The starting design is a 74-residue minibinder that lays a sheet of three strands, with neighboring loops, against an RNA binding protein from Staphylococcus saccharolyticus, possibly a single domain of it.

Target sequence: MLSGKQMRYLRSLAHKIDPTFHVGKGGMNGNMTKQINEILKNHELVKIHILQNNFDDKNDLAQELASATQSELVQVIGSMIVLYKEVENNKEITLP

Starting design: MEVIADEEFAGGFYIFAMAEFDEVTDEWIVQVEVGNDPRPGEPPPPELLRRAREIALRFAREQPQRVRTEFFLN

In silico complex, binder last:
Amino acid sequence: MLSGKQMRYLRSLAHKIDPTFHVGKGGMNGNMTKQINEILKNHELVKIHILQNNFDDKNDLAQELASATQSELVQVIGSMIVLYKEVENNKEITLP
Amino acid sequence: MEVIADEEFAGGFYIFAMAEFDEVTDEWIVQVEVGNDPRPGEPPPPELLRRAREIALRFAREQPQRVRTEFFLN
């Protein structure tokens, strides 16, 4: 479990990255989880852009994605979700 | 996504604020967090709450688009 300071540090790093995954119609599914897990194998932060305003609760989607990928939910702001997962090799982020 | 405030104060208090333009809703979302790392839940002094509001208002005045602000106490 990350501390509040660690979470804010991750949020500050996340503003510098572009979304690498986009969520459209259909919401969350097993294929989406697999794709996000592949990204998380090589990048400790992933920024996900929700492309539709018809998701009734982005916070619920974000928590479901974090749980399904065994990652930490760093931020939900506007249509963006940020997830963090420590990688075993080529670690790029040092938490304070 | 932009960090618009990252400030630390006496007694372990902080203000952390971010802004994100939401292309789906065509509005800025500002999230302002006031908290205390050593003592989570410690009530902030009224001056810090005022500053947190001022940070959000200053950002909003600079934008032509609609701005929606979300405040958090930690």

One side of the sheet meets the target helix bearing Arg8, Arg11, Ser12 and His15. The other lies against the target's Val76 and Ile77 and the turn through Gly78 and Ser79, while binder Met1 settles between helix and strands. All structures and binding effects described here are computed, not measured.

The first design makes the swaps Met1Ser, Glu2Arg and Val3Gln. Met1 rests among target Ala14, His15, Lys47, Gln75, Ile77 and Met80, Glu2 grazes His15, and Val3 touches Ser12 and His15. The combination is predicted to improve binding and becomes the running best. Ser1 hydrogen-bonds to the backbone of target His15, Gln3 leans on that residue, and Arg2 only brushes it. Much nonpolar contact is lost, so the contacts do not readily explain the gain, and no swap can be credited alone.

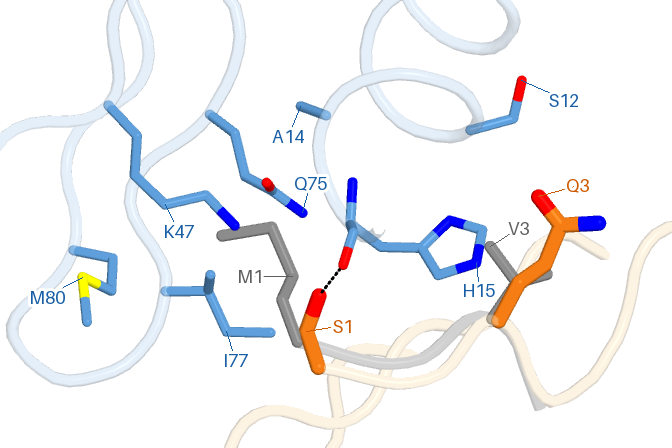
Met1Ser and Val3Gln near target Ser12, His15 and Ile77, with old side chains in gray, new ones in orange and target residues in blue. Only one of the repeated predictions is pictured each time, with dashes for its possible hydrogen bonds; the text follows the consensus of the predictions, so the two can differ.

Glu8Gln neutralizes a first-strand binder residue that just reaches target Lys5. Predicted binding is essentially unchanged, and the running best stays. Gln8 has no lasting contact, while binder Glu33 picks up a salt bridge to target Arg8. The original touch probably contributes little.

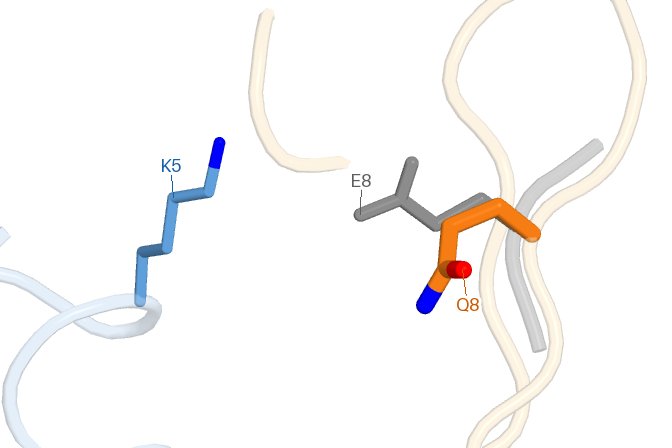
Glu8Gln beside target Lys5.

Next come Gln3Leu, Met18Gln and Glu20Val. In the running best, Gln3 and Met18 both lie against target His15, and Glu20 against Ile77 and Met80. This design underperforms badly in silico. Leu3 keeps His15, Gln18 hydrogen-bonds to target Gln75 and the Arg11 backbone, and Val20 retains only Ile77. Binder Tyr14 also loses its hydrogen bond to target Arg8, although Asp6 and Glu8 gain salt bridges there. Burying a polar amide in place of methionine may cost more than its bonds repay, but the swaps are not separated.

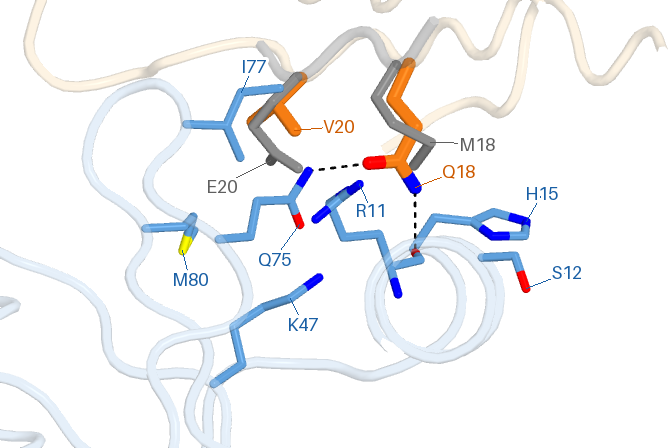
Met18Gln and Glu20Val with target Arg11, His15, Gln75, Ile77 and Met80.

Another design combines Ser1Gln, Tyr14Asp, Phe16Gln and Asp37Trp. Ser1 bonds to the target's His15 backbone; Tyr14, Phe16 and Asp37 surround target Arg8, with Phe16 also covering Arg11. The result is less likely to bind, by the model. Gln1 hydrogen-bonds to target Lys47 and Gln75, Asp14 pairs with Arg8, and Gln16 bonds to both arginines, but Trp37 finds no steady partner and binder Glu33 loses its bridge to Arg11. Aromatic rings may serve these arginines better than exposed polar bonds, which compete with water.

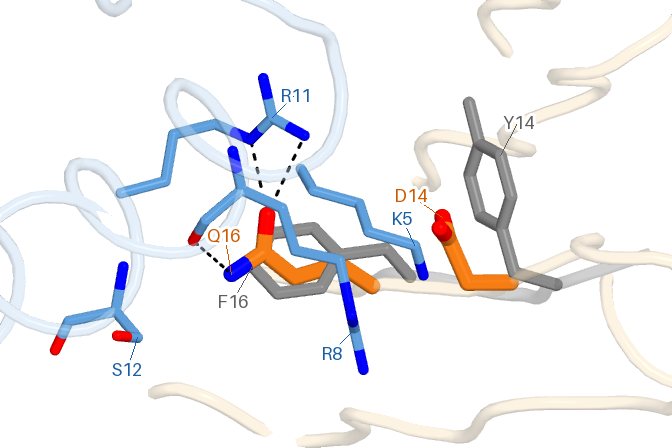
Phe16Gln and Tyr14Asp facing target Arg8, Arg11 and Ser12.

Glu20Tyr, Gln31Met and Glu33Ala alter the middle of the sheet. Glu20 contacts target Ile77 and Met80, Gln31 touches Ile77 and hydrogen-bonds to the Val76 backbone, and Glu33 forms a salt bridge with Arg11. The calculation strongly disfavors the set. No reliable bound arrangement emerges, so there are no new contacts to read. Removing polar anchors while adding a bulky ring is a plausible cause.

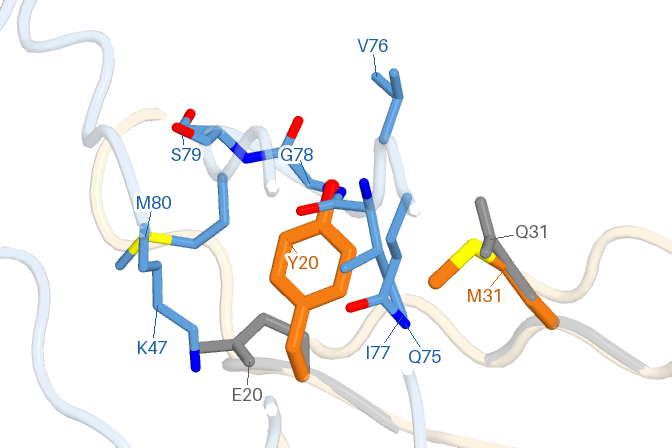
Glu20Tyr and Gln31Met, laid onto the earlier design's pose, near target Val76, Ile77 and Met80.

Glu8Arg reverses the charge on the binder residue that skims target Lys5. Predicted binding is weaker. Arg8 of the binder holds no stable contact, and elsewhere binder Asp22 gains a bridge to target Lys58. Since neutral glutamine is tolerated here, the likely problem is added positive charge near a helix rich in lysine and arginine.

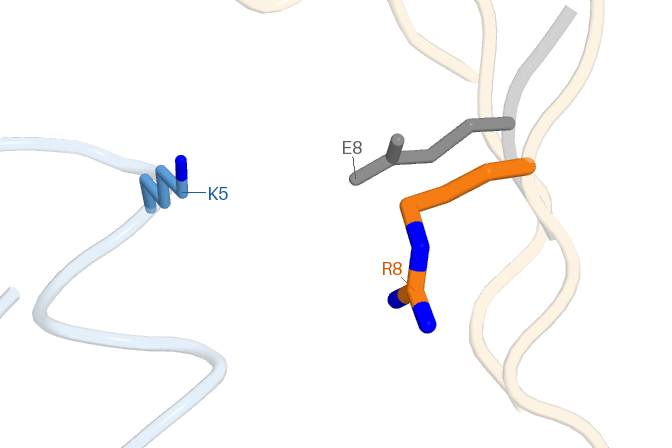
Glu8Arg beside target Lys5.

Glu20Asp shortens by one methylene the binder side chain lying across target Ile77 and Met80. It is predicted to impair binding severely. Asp20 keeps Ile77 but no longer reaches Met80, and binder Ser1 loses its bond to the His15 backbone; a new bridge from binder Asp22 to target Lys58 does not compensate. The shorter chain may hold its charge against a nonpolar surface, where glutamate can carry it farther out.

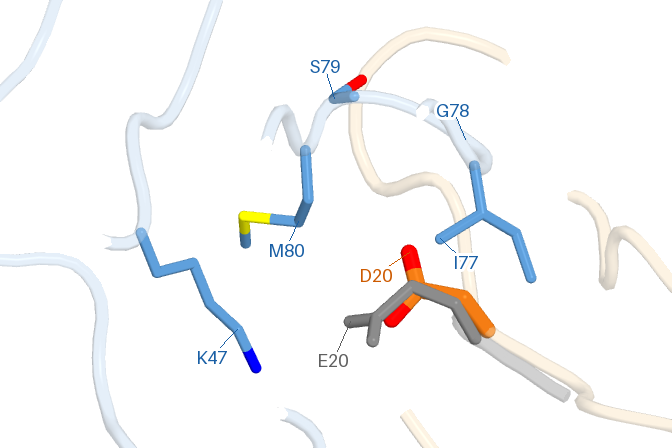
Glu20Asp with target Lys47, Ile77 and Met80.

Tyr14Ala, Val24Ser and Gln31Tyr span the interface. Tyr14 lies along target Arg8 and hydrogen-bonds to it, Val24 touches Leu51 and Asn53, and Gln31 bonds to the Val76 backbone beside Ile77. This design is far less likely to bind, by the model, which cannot place it with confidence. Trimming contacts at both ends while crowding the center could explain that, though the share of each swap is unknown.

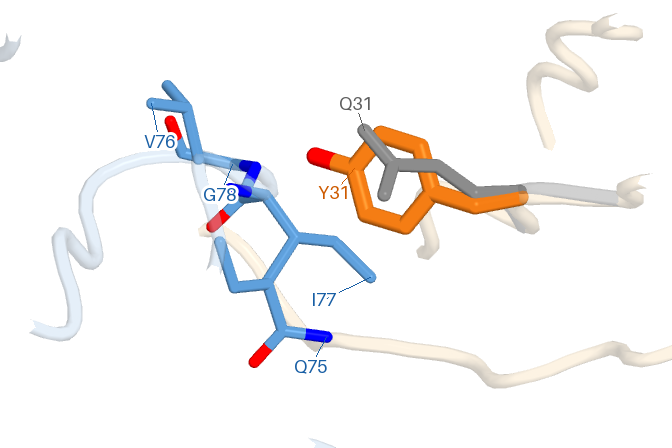
Gln31Tyr, laid onto the earlier design's pose, near target Gln75, Val76 and Ile77.

The next swaps are Ser1Met, Gln3Met, Glu20Gly and Glu23Asp. Ser1 and Gln3 engage target His15, Glu20 covers Ile77 and Met80, and Glu23 hardly reaches His49. The design outperforms the running best in silico and replaces it. Met1 fills the pocket of target Ala14, His15, Lys47, Ile77, Met80 and Val82, and Met3 spans Ser12 and His15. Gly20 only skims Ile77 and Gly78, while Asp23 hydrogen-bonds to His49 and, through its backbone, to Ser79.

Elsewhere, binder Phe21 gains a backbone-to-backbone bond with target Ser79, Met18 meets Gln75, and Asp22 trades its Ser79 bond for a bridge to Lys58. Glycine may let the strand settle closer, with no charge to bury, but the gain belongs to the whole set.

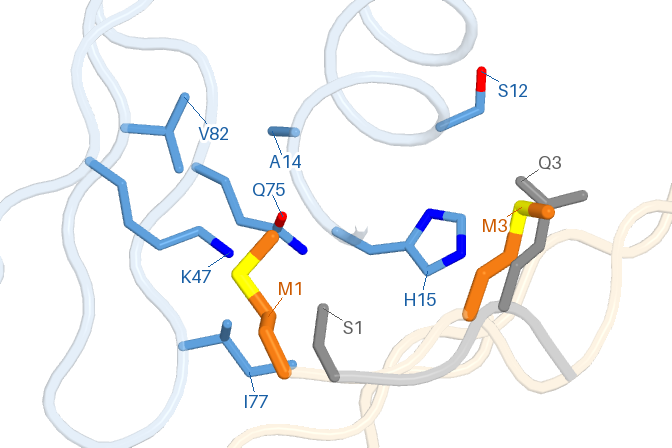
Ser1Met and Gln3Met among target Ser12, Ala14, His15, Lys47, Ile77 and Val82.

Arg2Lys exchanges one basic side chain for another where the binder glances off target His15. The calculation has no real preference, so Arg2 stays. Lys2 makes the same faint contact, suggesting a peripheral position where either will do.

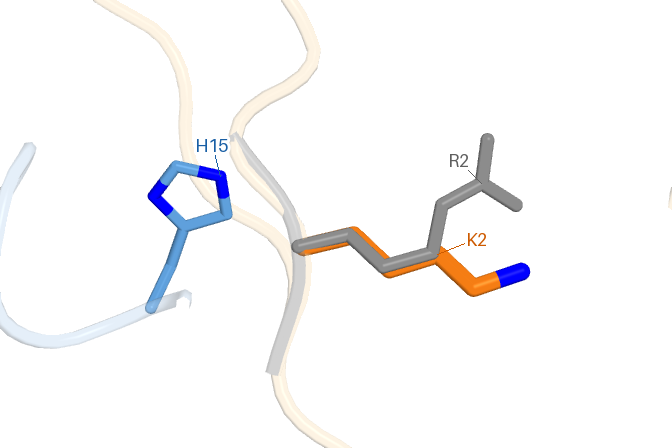
Arg2Lys beside target His15.

Phe16Ile, Gly20Tyr, Glu33Pro and Asp37Ala arrive together. Phe16 covers target Arg8, Arg11 and Ser12, Gly20 sits lightly by Ile77 and Gly78, and Glu33 and Asp37 bridge to Arg11 and Arg8 respectively. Predicted binding is much weaker, and no trustworthy complex forms. The swaps remove both acidic partners of the arginines, proline may disrupt the binder's strand, and tyrosine may not fit where glycine sits.

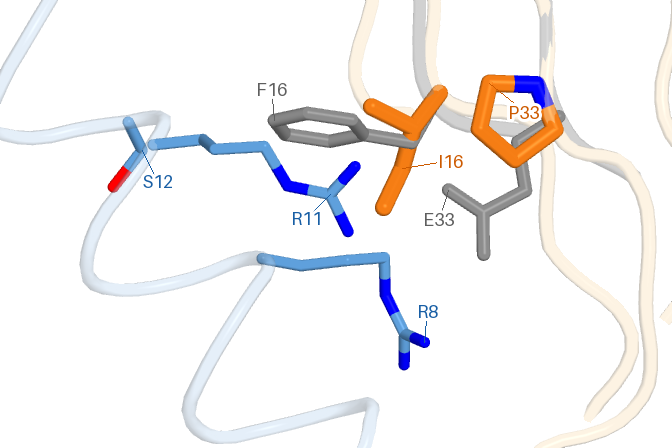
Phe16Ile and Glu33Pro, laid onto the earlier design's pose, facing target Arg8, Arg11 and Ser12.

The following design carries Arg2Gln, Phe16Ala and Asp22Asn. Arg2 brushes target His15, Phe16 lies over the arginines and Ser12, and Asp22 touches Gly78 while pairing with Lys58. It is heavily disfavored by the calculation. Gln2 has no steady contact, Ala16 scarcely reaches target Arg8, and Asn22 keeps Gly78 without the salt bridge. Binder Tyr14 also loses its bond to Arg8. The missing ring and the missing charge are both reasonable suspects.

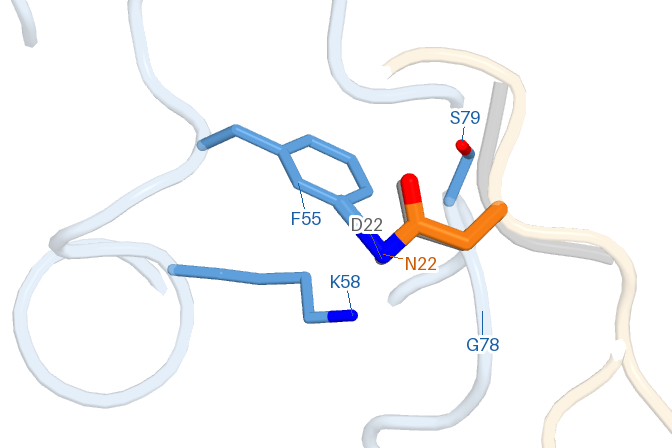
Asp22Asn with target Phe55, Lys58, Gly78 and Ser79.

Met1Phe puts a ring into the target pocket where methionine touches Ala14, His15, Lys47, Ile77, Met80 and Val82. The swap is predicted to impair binding greatly. Phe1 keeps all those neighbors and adds Gln75, so the contacts alone do not explain the loss. A rigid ring may fit poorly in a space that a flexible chain can follow.

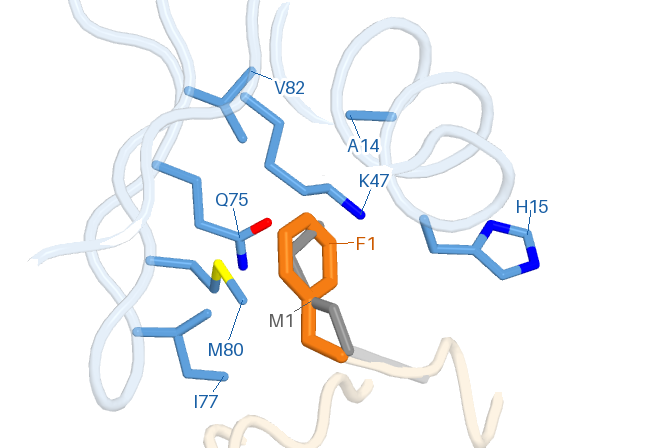
Met1Phe among target Ala14, His15, Lys47, Gln75, Ile77, Met80 and Val82.

Val24Gln changes a binder loop residue that now touches only target Asn53. The design is more likely to bind, by the model, and becomes the running best. Gln24 hydrogen-bonds to the backbones of target Leu51, Gln52 and Asn54, bonds to Lys58 and Ser79, and rests against Phe55. Neighboring binder Asp23 gains contact with Gln52 and Ser79. An amide both donates and accepts hydrogen bonds, which probably suits this loop's exposed backbone as valine cannot.

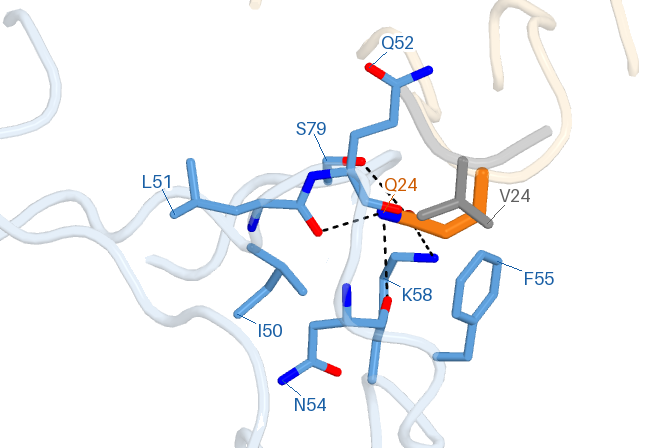
Val24Gln with target Leu51, Gln52, Asn54, Phe55, Lys58 and Ser79.

Met18His, Ala19Lys and Asp37Asn are tried next. Met18 lies against target Gln75, Ala19 grazes Ile77, and Asp37 pairs with Arg8. The design underperforms by a wide margin in silico and yields no dependable pose. Adding a lysine and removing an acid may be unwelcome against this basic surface, and histidine may fit less well than methionine.

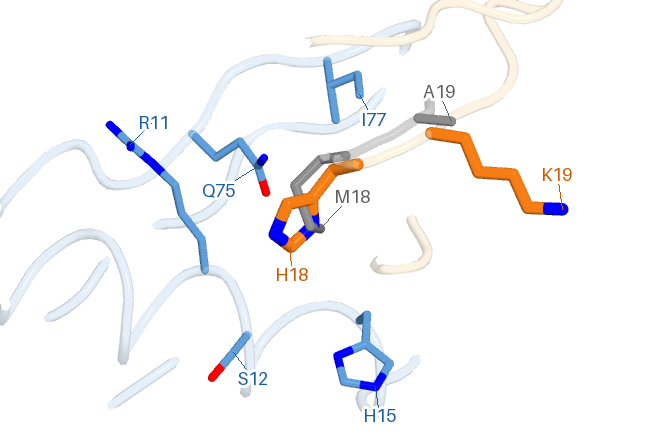
Met18His and Ala19Lys, laid onto the earlier design's pose, near target Arg11, His15, Gln75 and Ile77.

Gln31Leu replaces the binder amide that bonds to the target's Val76 backbone and touches Ile77. Predicted binding becomes far weaker. Leu31 is found against target His15 instead, and binder Met1, Met18 and Asp23 lose contact with Lys47, Gln75 and Ser79 respectively. Leucine cannot make the hydrogen bond, which appears to hold the sheet in position. That reading also fits the earlier designs with methionine or tyrosine here.

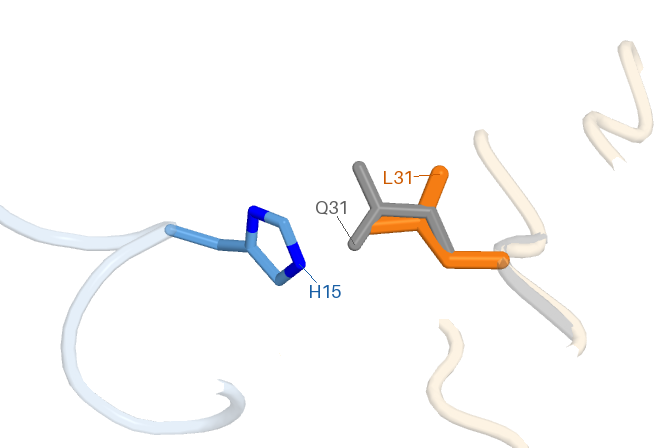
Gln31Leu near target His15, with the old binder laid onto the new pose.

Another set is Met1Thr, Asp23Gln and Ile29Arg. Met1 occupies its pocket, Asp23 engages target His49, Gln52 and Ser79, and Ile29 covers Ile77 and Gly78. The calculation strongly disfavors it. Thr1 touches target His15 and Met80 and bonds to Lys47, Gln23 keeps the hydrogen bonds but less surface contact, and Arg29 leaves Ile77. Binder Gln24 also loses its bonds to the Gln52 and Asn54 backbones. Thinner nonpolar cover of Ile77 and a loosened loop may both contribute.

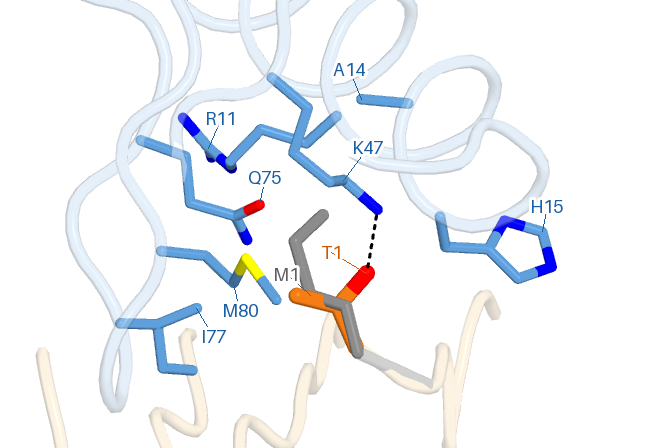
Met1Thr with target Ala14, His15, Lys47, Ile77 and Met80.

Met1Ala, Phe16Asp and Glu33Arg change the pocket residue, the ring over target Arg8 and Arg11, and the acid paired with Arg11. This design is much less likely to bind, by the model. Ala1 only grazes the pocket. Asp16 bridges to both target arginines, and binder Asp6 and Glu8 also pair with Arg8, but Arg33 brings a like charge close to Arg11 and binder Tyr14 loses its hydrogen bond. The new salt bridges apparently cannot offset the repulsion and lost packing.

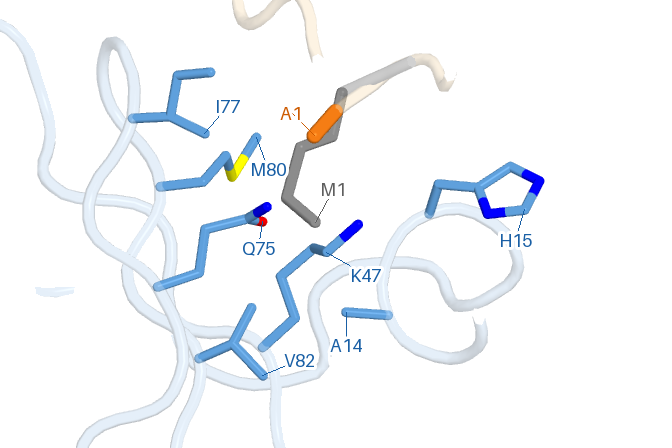
Met1Ala among target Ala14, His15, Lys47, Gln75 and Ile77.

Met1Glu, Phe21Glu and Gln31Tyr make up the next design. Met1 sits in the pocket, Phe21 shares a backbone hydrogen bond with target Ser79, and Gln31 bonds to the Val76 backbone. The swaps are predicted to impair binding sharply, leaving no credible bound pose. Losing Gln31 may be enough, given the leucine result, and a charge in the largely nonpolar pocket could add to the cost.

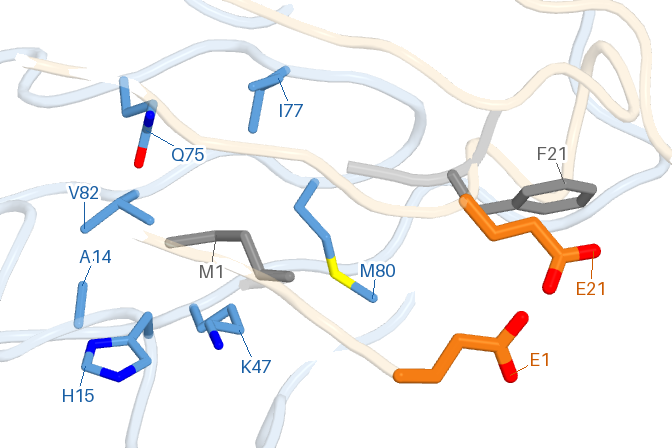
Met1Glu and Phe21Glu, laid onto the earlier design's pose, with target His15, Lys47, Ile77 and Met80.

The best design overall is the one completed by Val24Gln. It differs from the start by Glu2Arg, Val3Met, Glu20Gly, Glu23Asp and Val24Gln, with Met1 restored. Its predicted binding is much stronger than the starting design's, and its interface is modelled with confidence.

Final design: MRMIADEEFAGGFYIFAMAGFDDQTDEWIVQVEVGNDPRPGEPPPPELLRRAREIALRFAREQPQRVRTEFFLN

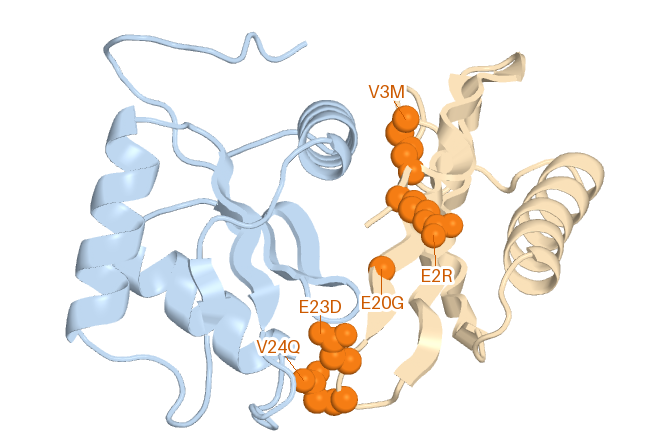
The whole final complex, with the target in pale blue, the binder in pale orange and side chains that differ from the start as orange spheres.

The predictions favor a binder that holds the target's exposed backbone with glutamines: Gln31 at Val76, and Gln24 in the loop from Leu51 to Asn54. Single swaps support both. Between them, binder Phe21 and Asp23 bond to target Ser79, Asp23 also to His49, and Asp22 pairs with Lys58, while Ile29 covers Ile77. Binder position 20 carries glycine in the best design; aspartate there is disfavored alone, and valine and tyrosine appear only in disfavored sets.

At binder position 1, the predictions favor flexible methionine over phenylalanine, although serine serves in one improved design. Met3 and Met18 add contact with target His15 and Gln75. Against target Arg8 and Arg11, the favored pattern is aromatic Tyr14 and Phe16 alongside acidic Glu33 and Asp37, on the evidence of grouped swaps only. Binder positions 2 and 8 tolerate conservative changes. The calculations argue against new positive charge facing the target's basic helix, replacing Gln31 with a side chain that cannot keep its bond, and giving up aromatic or nonpolar packing merely to add salt bridges.